A binder for the FlgN protein of Eubacteriales faces a mixed chemical problem. The site is largely helical, and its small nonpolar patches lie among carboxylates, hydroxyls and amides. Covering the former tends to strip water from the latter, which then need new hydrogen-bond partners.

The target sequence: MKKADAQTLLTLMDELTELMTEYDRRTDRMVTNDLEVIQQVLLSRNELMDKMRQVKQSIMDIANAQVPAERELIRDILNNKPVTENLSYELRQLQSKMRHLHDIKSGIDEKDKKVTAVVRQSYEDVKAELESLKVDKKKIDYYSSVKLGGKGRTFNTNS

The starting nanobody: QVQLVESGGGMVQPGGSLRLSCAASGFTFSDYIMHWVRRAPGKGPEWVSTITRFTGSTSYADSVEGRFTISRDNAKNTLYLQMNSLKPEDTALYYCAKDASPSGGSEMDYWGQGTQVTVSS

Predicted structure:
């Protein structure tokens, strides 16, 4: 592998890690009652996902351009597979960065699931409260209509 | 057509500083990973530094790390190399290079004519 290719791979791994870290930071902002903030964060996370997809493609393009033996080693490293071969210095660095990235990604994925579940529950709670208020309003309106007597069966109720 | 025009080279004493510029045109500069490469007298090309397109993540050859800083200004379509604590070993013709990405390659597909840096007493 050319030195420039190896360094570009390593730098792209660092960029991917930075983008994932920012995604995680934006996810923290979703824990709120403000639906407009939630929507803004979701849109901004989609922008990061598109950038991460493009960085991953650049990484794969470099990997796929290598000679077959080296290409397969790089693919194994990028899939976080155990590699028992003696690796060059640059491939050893790539392996170390991929292990680090894998650990970070696992933590981010777990947080994302928890935050998404909390946000979904908060949305359903707000929806249920609004429906309860509509039901209560209908009961009040019905009672008022029956009591007002603007329709030909009005009495003093009851007395 | 892609054009890369390097400037800012010159003659300096050891320990001095220079700032190289690379004016880019003919492509969407902000979409591409960019590199600095140098060629010392009688030697082949040596990769110097890389900067990524989204976060501006950087990397450097061991021989220049801590002394050189790559940067980019996407609004001006310009790549920079700040070179500090220059050594005689840094004497070379310096090129900026466009990565072939997003064309799917790992190759640098276009280079400028270069700018000469000479470090001597």
């Amino acid at each position: 592998m050319k030195k420039a290719d190896a360094q570009t791979l390593l730098t792209l791994m660092d960029e991917l890690t930075e983008l994932m870290t920012e995604y995680d930071r934006r996810t923290d902002r979703m824990v709120t009652n403000d639906l407009e903030v939630i929507q803004q964060v979701l849109l901004s996370r989609n922008e990061l996902m598109d950038k991460m997809r493009q960085v991953k493609q650049s990484i794969m393009d470099i990997a796929n351009a290598q000679v077959p033996a080296e290409r397969e080693l790089i693919r194994d490293i990028l899939n976080n597979k155990p590699v028992t071969e003696n690796l060059s210095y640059e491939l050893r660095q790539l392996q170390s960065k991929m292990r680090h990235l894998h650990d970070i990604k696992s933590g981010i994925d777990e947080k994302d699931k928890k935050v998404t579940a909390v946000v979904r529950q908060s949305y359903e709670d707000v929806k249920a409260e609004l429906e309860s208020l509509k039901v209560d309003k209908k009961k009040i309106d019905y009672y008022s209509s029956v009591k007002l007597g603007g329709k030909g069966r009005t009495f003093n109720t009851n007395s | 057509q892609v054009q890369l025009v390097e400037s800012g080279g010159g003659m300096v004493q050891p320990g001095g500083s220079l700032r190289l510029s690379c004016a880019a045109s003919g492509f969407t500069f902000s979409d591409y990973i960019m590199h600095w490469v140098r060629r010392a007298p009688g030697k082949g090309p040596e990769w110097v530094s890389t900067i990524t397109r989204f976060t501006g993540s950087t990397s450097y050859a061991d021989s220049v790390e801590g002394r050189f800083t790559i940067s980019r200004d996407n609004a001006k379509n310009t790549l920079y190399l700040q070179m500090n604590s220059l050594k005689p070993e840094d004497t070379a013709l310096y090129y900026c290079a466009k990565d072939a990405s997003p064309s799917g390659g790992s190759e640098m597909d276009y280079w400028g004519q270069g700018t000469q840096v000479t470090v001597s007493s």

All structures and outcomes here are computed rather than measured, and real binding may differ. Numbering runs sequentially along each chain, not by an antibody scheme, and residues belong to the binder unless marked as the target's.

At the start, CDR2 supplies most of the interface. T52, F54 and T55 surround target E15, R53 reaches target Q54 and S58, and S59 hydrogen-bonds to target T11. Elsewhere, I33 rests on target L12, framework W47 lies against target A4 and Q7, and E107 forms a salt bridge with target K2. Each mutant is built on the best design so far and compared with it.

For mutant F54A+S106F, predicted affinity is far lower than for the starting design. The F54 ring originally lies against target E15, K51, Q54 and V55, while S106 in CDR3 only grazes the target. Alanine may leave a gap and the new phenylalanine may crowd the rim, but the mutant has no reliable pose to show either.

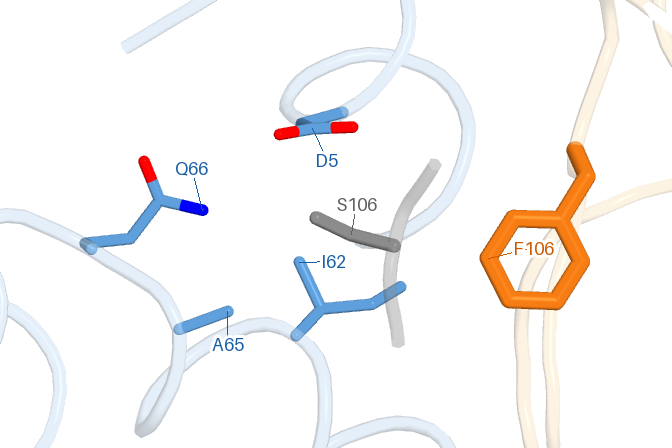
S106F laid onto the earlier pose, with the old side chain gray, the new one orange, and target D5, I62, A65 and Q66 blue. Here and below, any dashes link polar atoms that lie close in one sampled model; the discussion ignores those that don't recur across predictions.

For S57K, the computed verdict is a large gain. In CDR2, serine touches target E15 and hydrogen-bonds to target E18; lysine extends along target D14, E15 and E18 and forms a salt bridge with the last, which loses its hydrogen bond from T55. A larger side chain that keeps a polar link to this acidic patch plausibly fits better. The edit is carried forward.

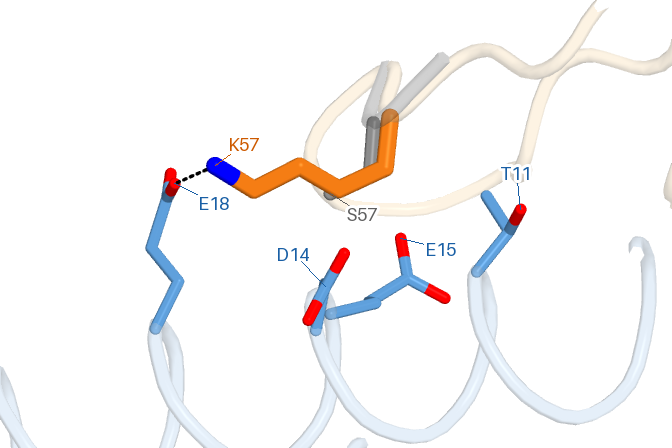
S57K beside target T11, D14, E15 and E18.

One would expect R53Y+S103Y to bind far more weakly than the best design so far. R53 hydrogen-bonds to target S58 and the backbone of target Q54, whereas S103 in CDR3 merely brushes target D61. Tyrosine cannot reproduce arginine's array of donors, though with two edits and no dependable pose the cause stays open.

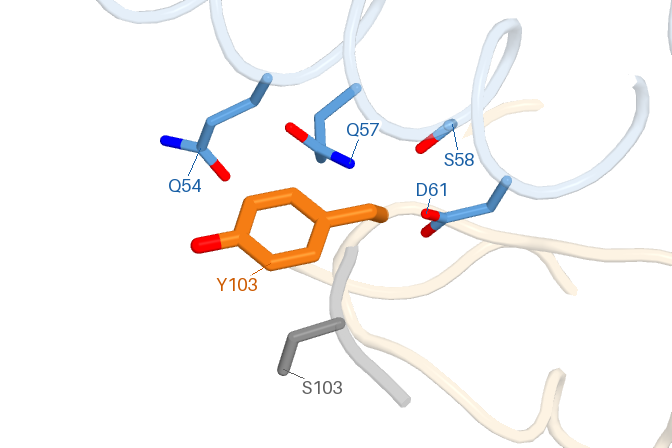
S103Y overlaid on the earlier pose, near target Q54, Q57, S58 and D61.

The binder with F54V+G105L is predicted to bind far less avidly. Valine shortens the side chain that covers target K51, Q54 and V55, and leucine replaces a CDR3 glycine that skims target D61. Lost packing or a less flexible loop could each explain why no convincing complex emerges.

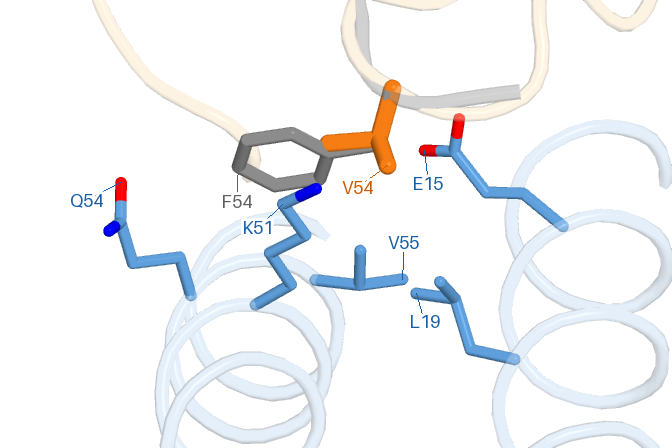
F54V placed on the earlier pose, among target E15, L19, K51, Q54 and V55.

With E107V, the modelled complex seems about as tightly bound. In the best design so far, this CDR3 glutamate no longer holds its initial salt bridge, and valine finds no lasting partner either. The charge appears dispensable, but the edit is not adopted here.

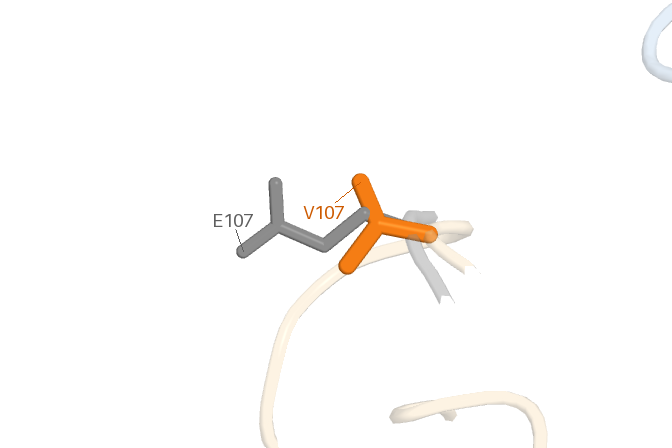
E107V, with no target residue close enough to draw.

Mutant T58V+S103I has far lower predicted affinity. T58 in CDR2 has only a glancing contact with target T11, as S103 has with target D61. Both edits exchange a hydroxyl for nonpolar surface, and the binder can no longer be placed reliably. Such faint contacts do not explain so large a loss.

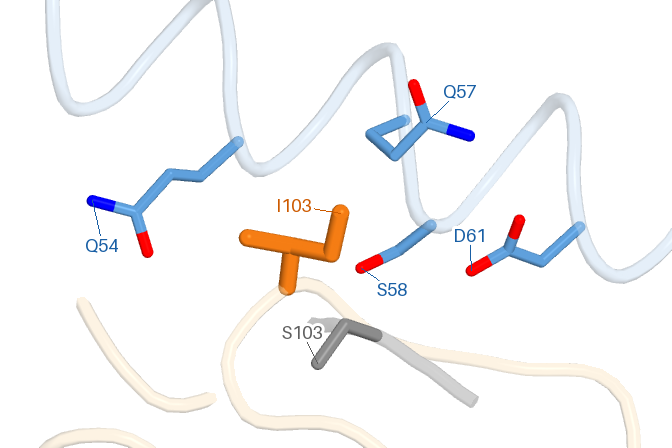
S103I superposed on the earlier pose, beside target Q54, Q57, S58 and D61.

For R53W+S101W, the prediction is a large loss. R53 and CDR3 residue S101 both hydrogen-bond to target S58. Two bulky indoles probably cannot share this polar spot and preserve those bonds, although no trustworthy pose is available to confirm it.

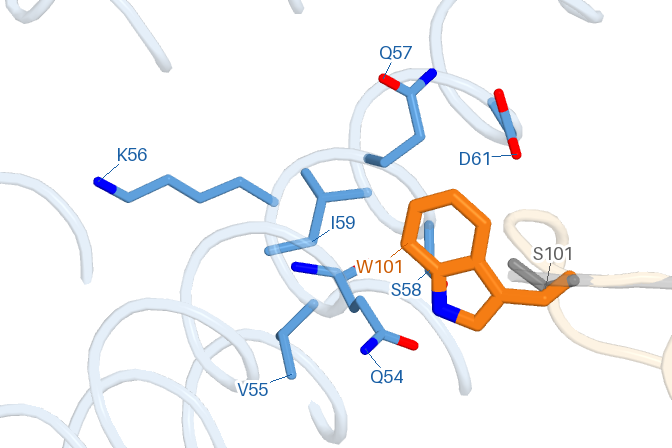
S101W laid onto the earlier pose, facing target Q54 through I59 and D61.

One would expect I33T+R53A to bind much more weakly. Threonine puts a hydroxyl where I33 of CDR1 meets target L12, and alanine removes the donors that reach target Q54 and S58. The mutant has no well-defined placement, and either change could be responsible.

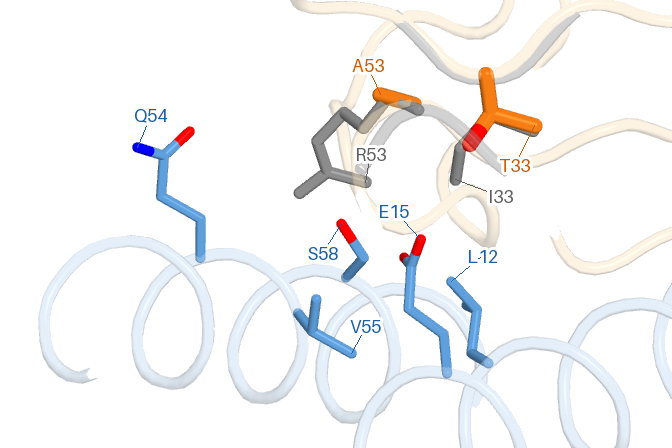
I33T+R53A on the earlier pose, with target L12, E15, Q54, V55 and S58.

The binder with R53Q+S103N should, by prediction, bind less avidly. Q53 gives up arginine's hydrogen bonds and only brushes target E15, while N103 loses serine's slight contact with target D61. Glutamine is polar but perhaps too short to substitute, though its effect is not separated from that of N103.

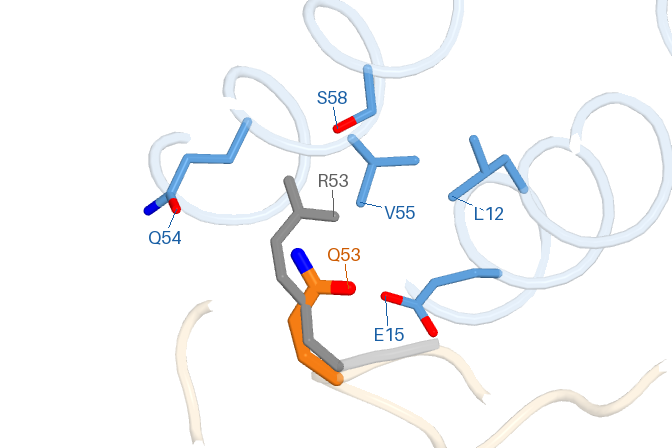
R53Q near target L12, E15, Q54, V55 and S58.

With R53N+P102D, the computed complex seems far more loosely bound. Asparagine has still less reach toward target Q54 and S58. Aspartate replaces a rigid CDR3 proline that lightly touches target Q54, Q57, S58 and D61, possibly bringing two acids together. Without a credible pose, both explanations remain conjecture.

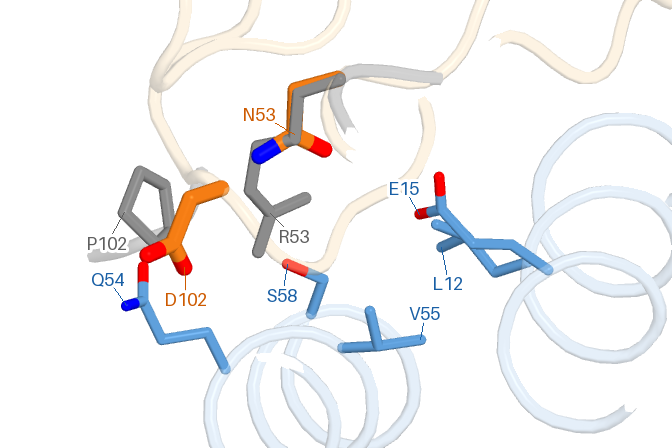
R53N+P102D overlaid on the earlier pose, with target L12, E15, Q54, V55 and S58.

For mutant D99S+E107V, predicted affinity is higher. Neither CDR3 position holds a steady target contact before or after, yet S103 now rests on target Q57, and S106 touches and hydrogen-bonds to target D5. Since E107V alone is neutral, D99S appears to matter, by itself or with valine. Removing the acids may let the loop settle nearer an acidic surface. Both edits are kept.

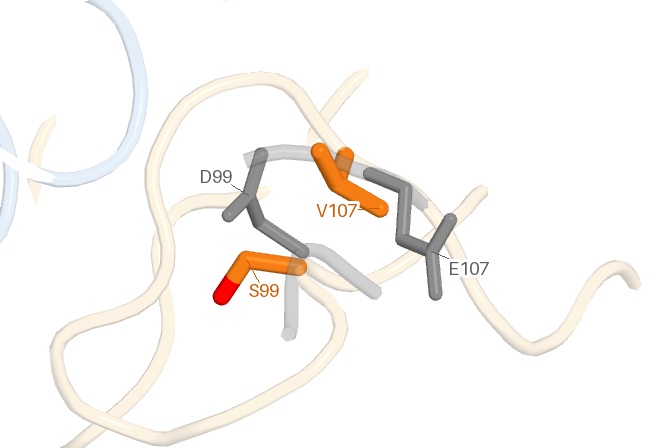
D99S+E107V, with no target residue near enough to show.

For F54I+M108L, the modelled verdict is a gain. Isoleucine still covers target K51, Q54 and V55, although this position loses its packing and backbone hydrogen bond with target E15. L108 in CDR3 reaches target A4, where methionine has no steady contact, and I33 and H35 close onto target T8. R53 exchanges its earlier hydrogen bonds for one to the side chain of target Q54, and T52 leaves target T11. The interface seems to reseat, and neither edit can claim sole credit. Both are carried forward.

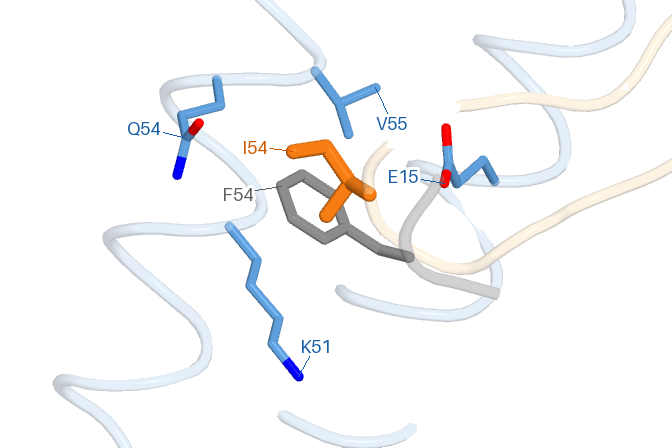
F54I against target E15, K51, Q54 and V55.

One would expect S103R+G105E to bind more weakly than this new best design. The original residues scarcely meet the target. R103 gains contact with target Q57 and D61, but E105 puts a negative charge near that same aspartate, and V107 loses a contact it now has with target I62. Repulsion and disturbed packing may outweigh what arginine adds.

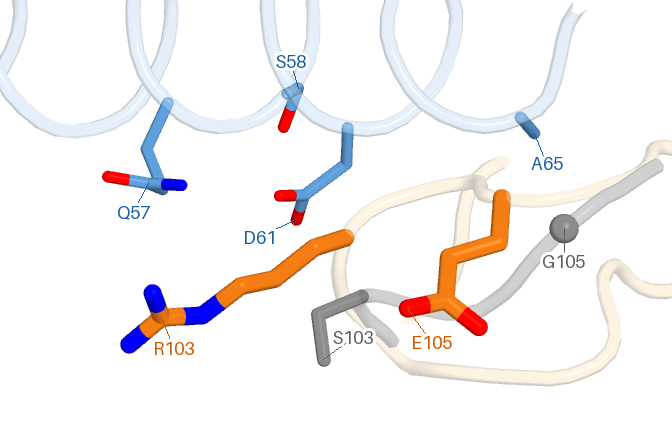
S103R+G105E near target Q57, S58, D61 and A65.

The binder with R53F+I54F is expected to bind far less avidly. F53 lies against target Q54 and V55 but cannot make arginine's hydrogen bond, while F54 recovers its contacts with target E15. D31, T52 and T55 gain contacts as H35, K57 and V107 lose some. Because F54 is tolerated earlier, suspicion falls mainly on R53F, though this pair does not isolate it.

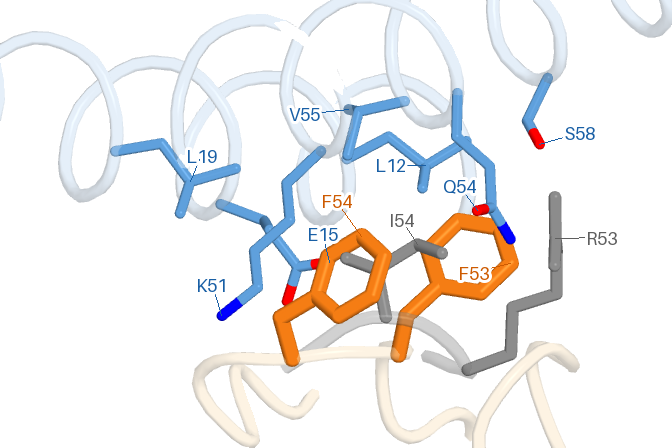
R53F+I54F among target L12, E15, L19, K51, Q54, V55 and S58.

With K57T, the predicted complex seems about as tightly bound. Lysine lies along target T11, E15 and E18; threonine keeps contact with target E15 and replaces the salt bridge to target E18 with a hydrogen bond. Positive charge thus appears unnecessary in this background. Serine makes similar contacts in the starting design, so they do not explain its poorer showing. K57 stays.

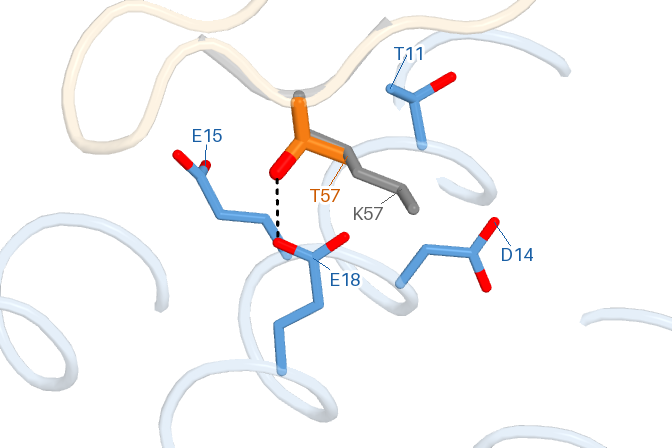
K57T beside target T11, D14, E15 and E18.

Mutant T55R+S59L has far lower computed affinity. T55 hydrogen-bonds to target E15 through both backbone and side chain and touches target L19, while S59 bonds to target T11. Both small hydroxyl residues give way to larger ones, and no reliable pose remains. Arginine's charge might suit the nearby acid, but close hydrogen-bond geometry probably counts for more.

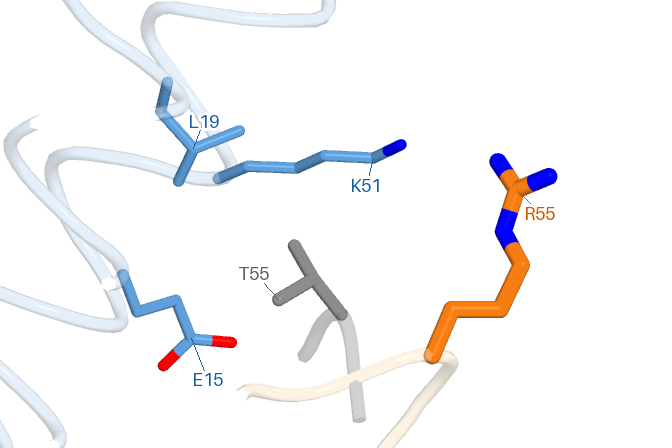
T55R laid onto the earlier pose, near target E15, L19 and K51.

The best design overall is F54I+S57K+D99S+E107V+M108L, predicted to bind far better than the start and with a confidently modelled interface.

Its sequence: QVQLVESGGGMVQPGGSLRLSCAASGFTFSDYIMHWVRRAPGKGPEWVSTITRITGKTSYADSVEGRFTISRDNAKNTLYLQMNSLKPEDTALYYCAKSASPSGGSVLDYWGQGTQVTVSS

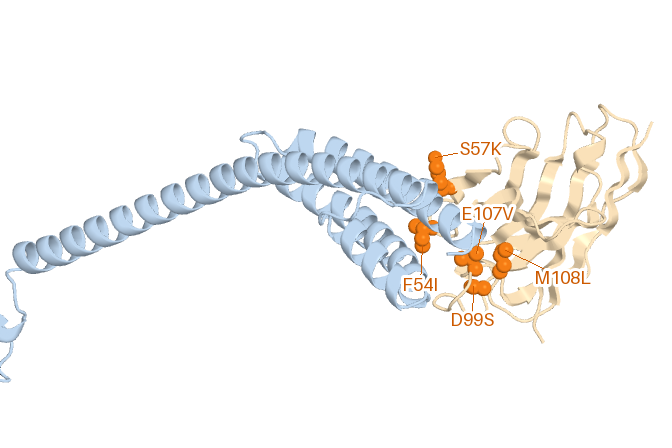
The final complex, with the target pale blue, the binder pale orange, and side chains that differ from the start as orange spheres.

The predictions favor a binder that satisfies this target's polar groups through CDR2: small hydroxyl residues at 52 and 55 for target E15, serine at 59 for target T11, and lysine or threonine at 57 for target E18. They favor arginine at 53 toward target Q54; every mutant that replaces it fares worse, though each carries a second edit. Position 54 appears to need a substantial nonpolar side chain, isoleucine or phenylalanine, over target K51, Q54 and V55.

Around that core, I33 and H35 cover target T8, and W47, V107 and L108 gather at target A4, with V107 also reaching target D5, T8 and I62. The favored CDR3 carries fewer acids. Judging from paired edits, the things to avoid are small residues at 54, bulk in place of the CDR2 hydroxyls at 55 and 59 or the small CDR3 residues, and negative charge near target D61.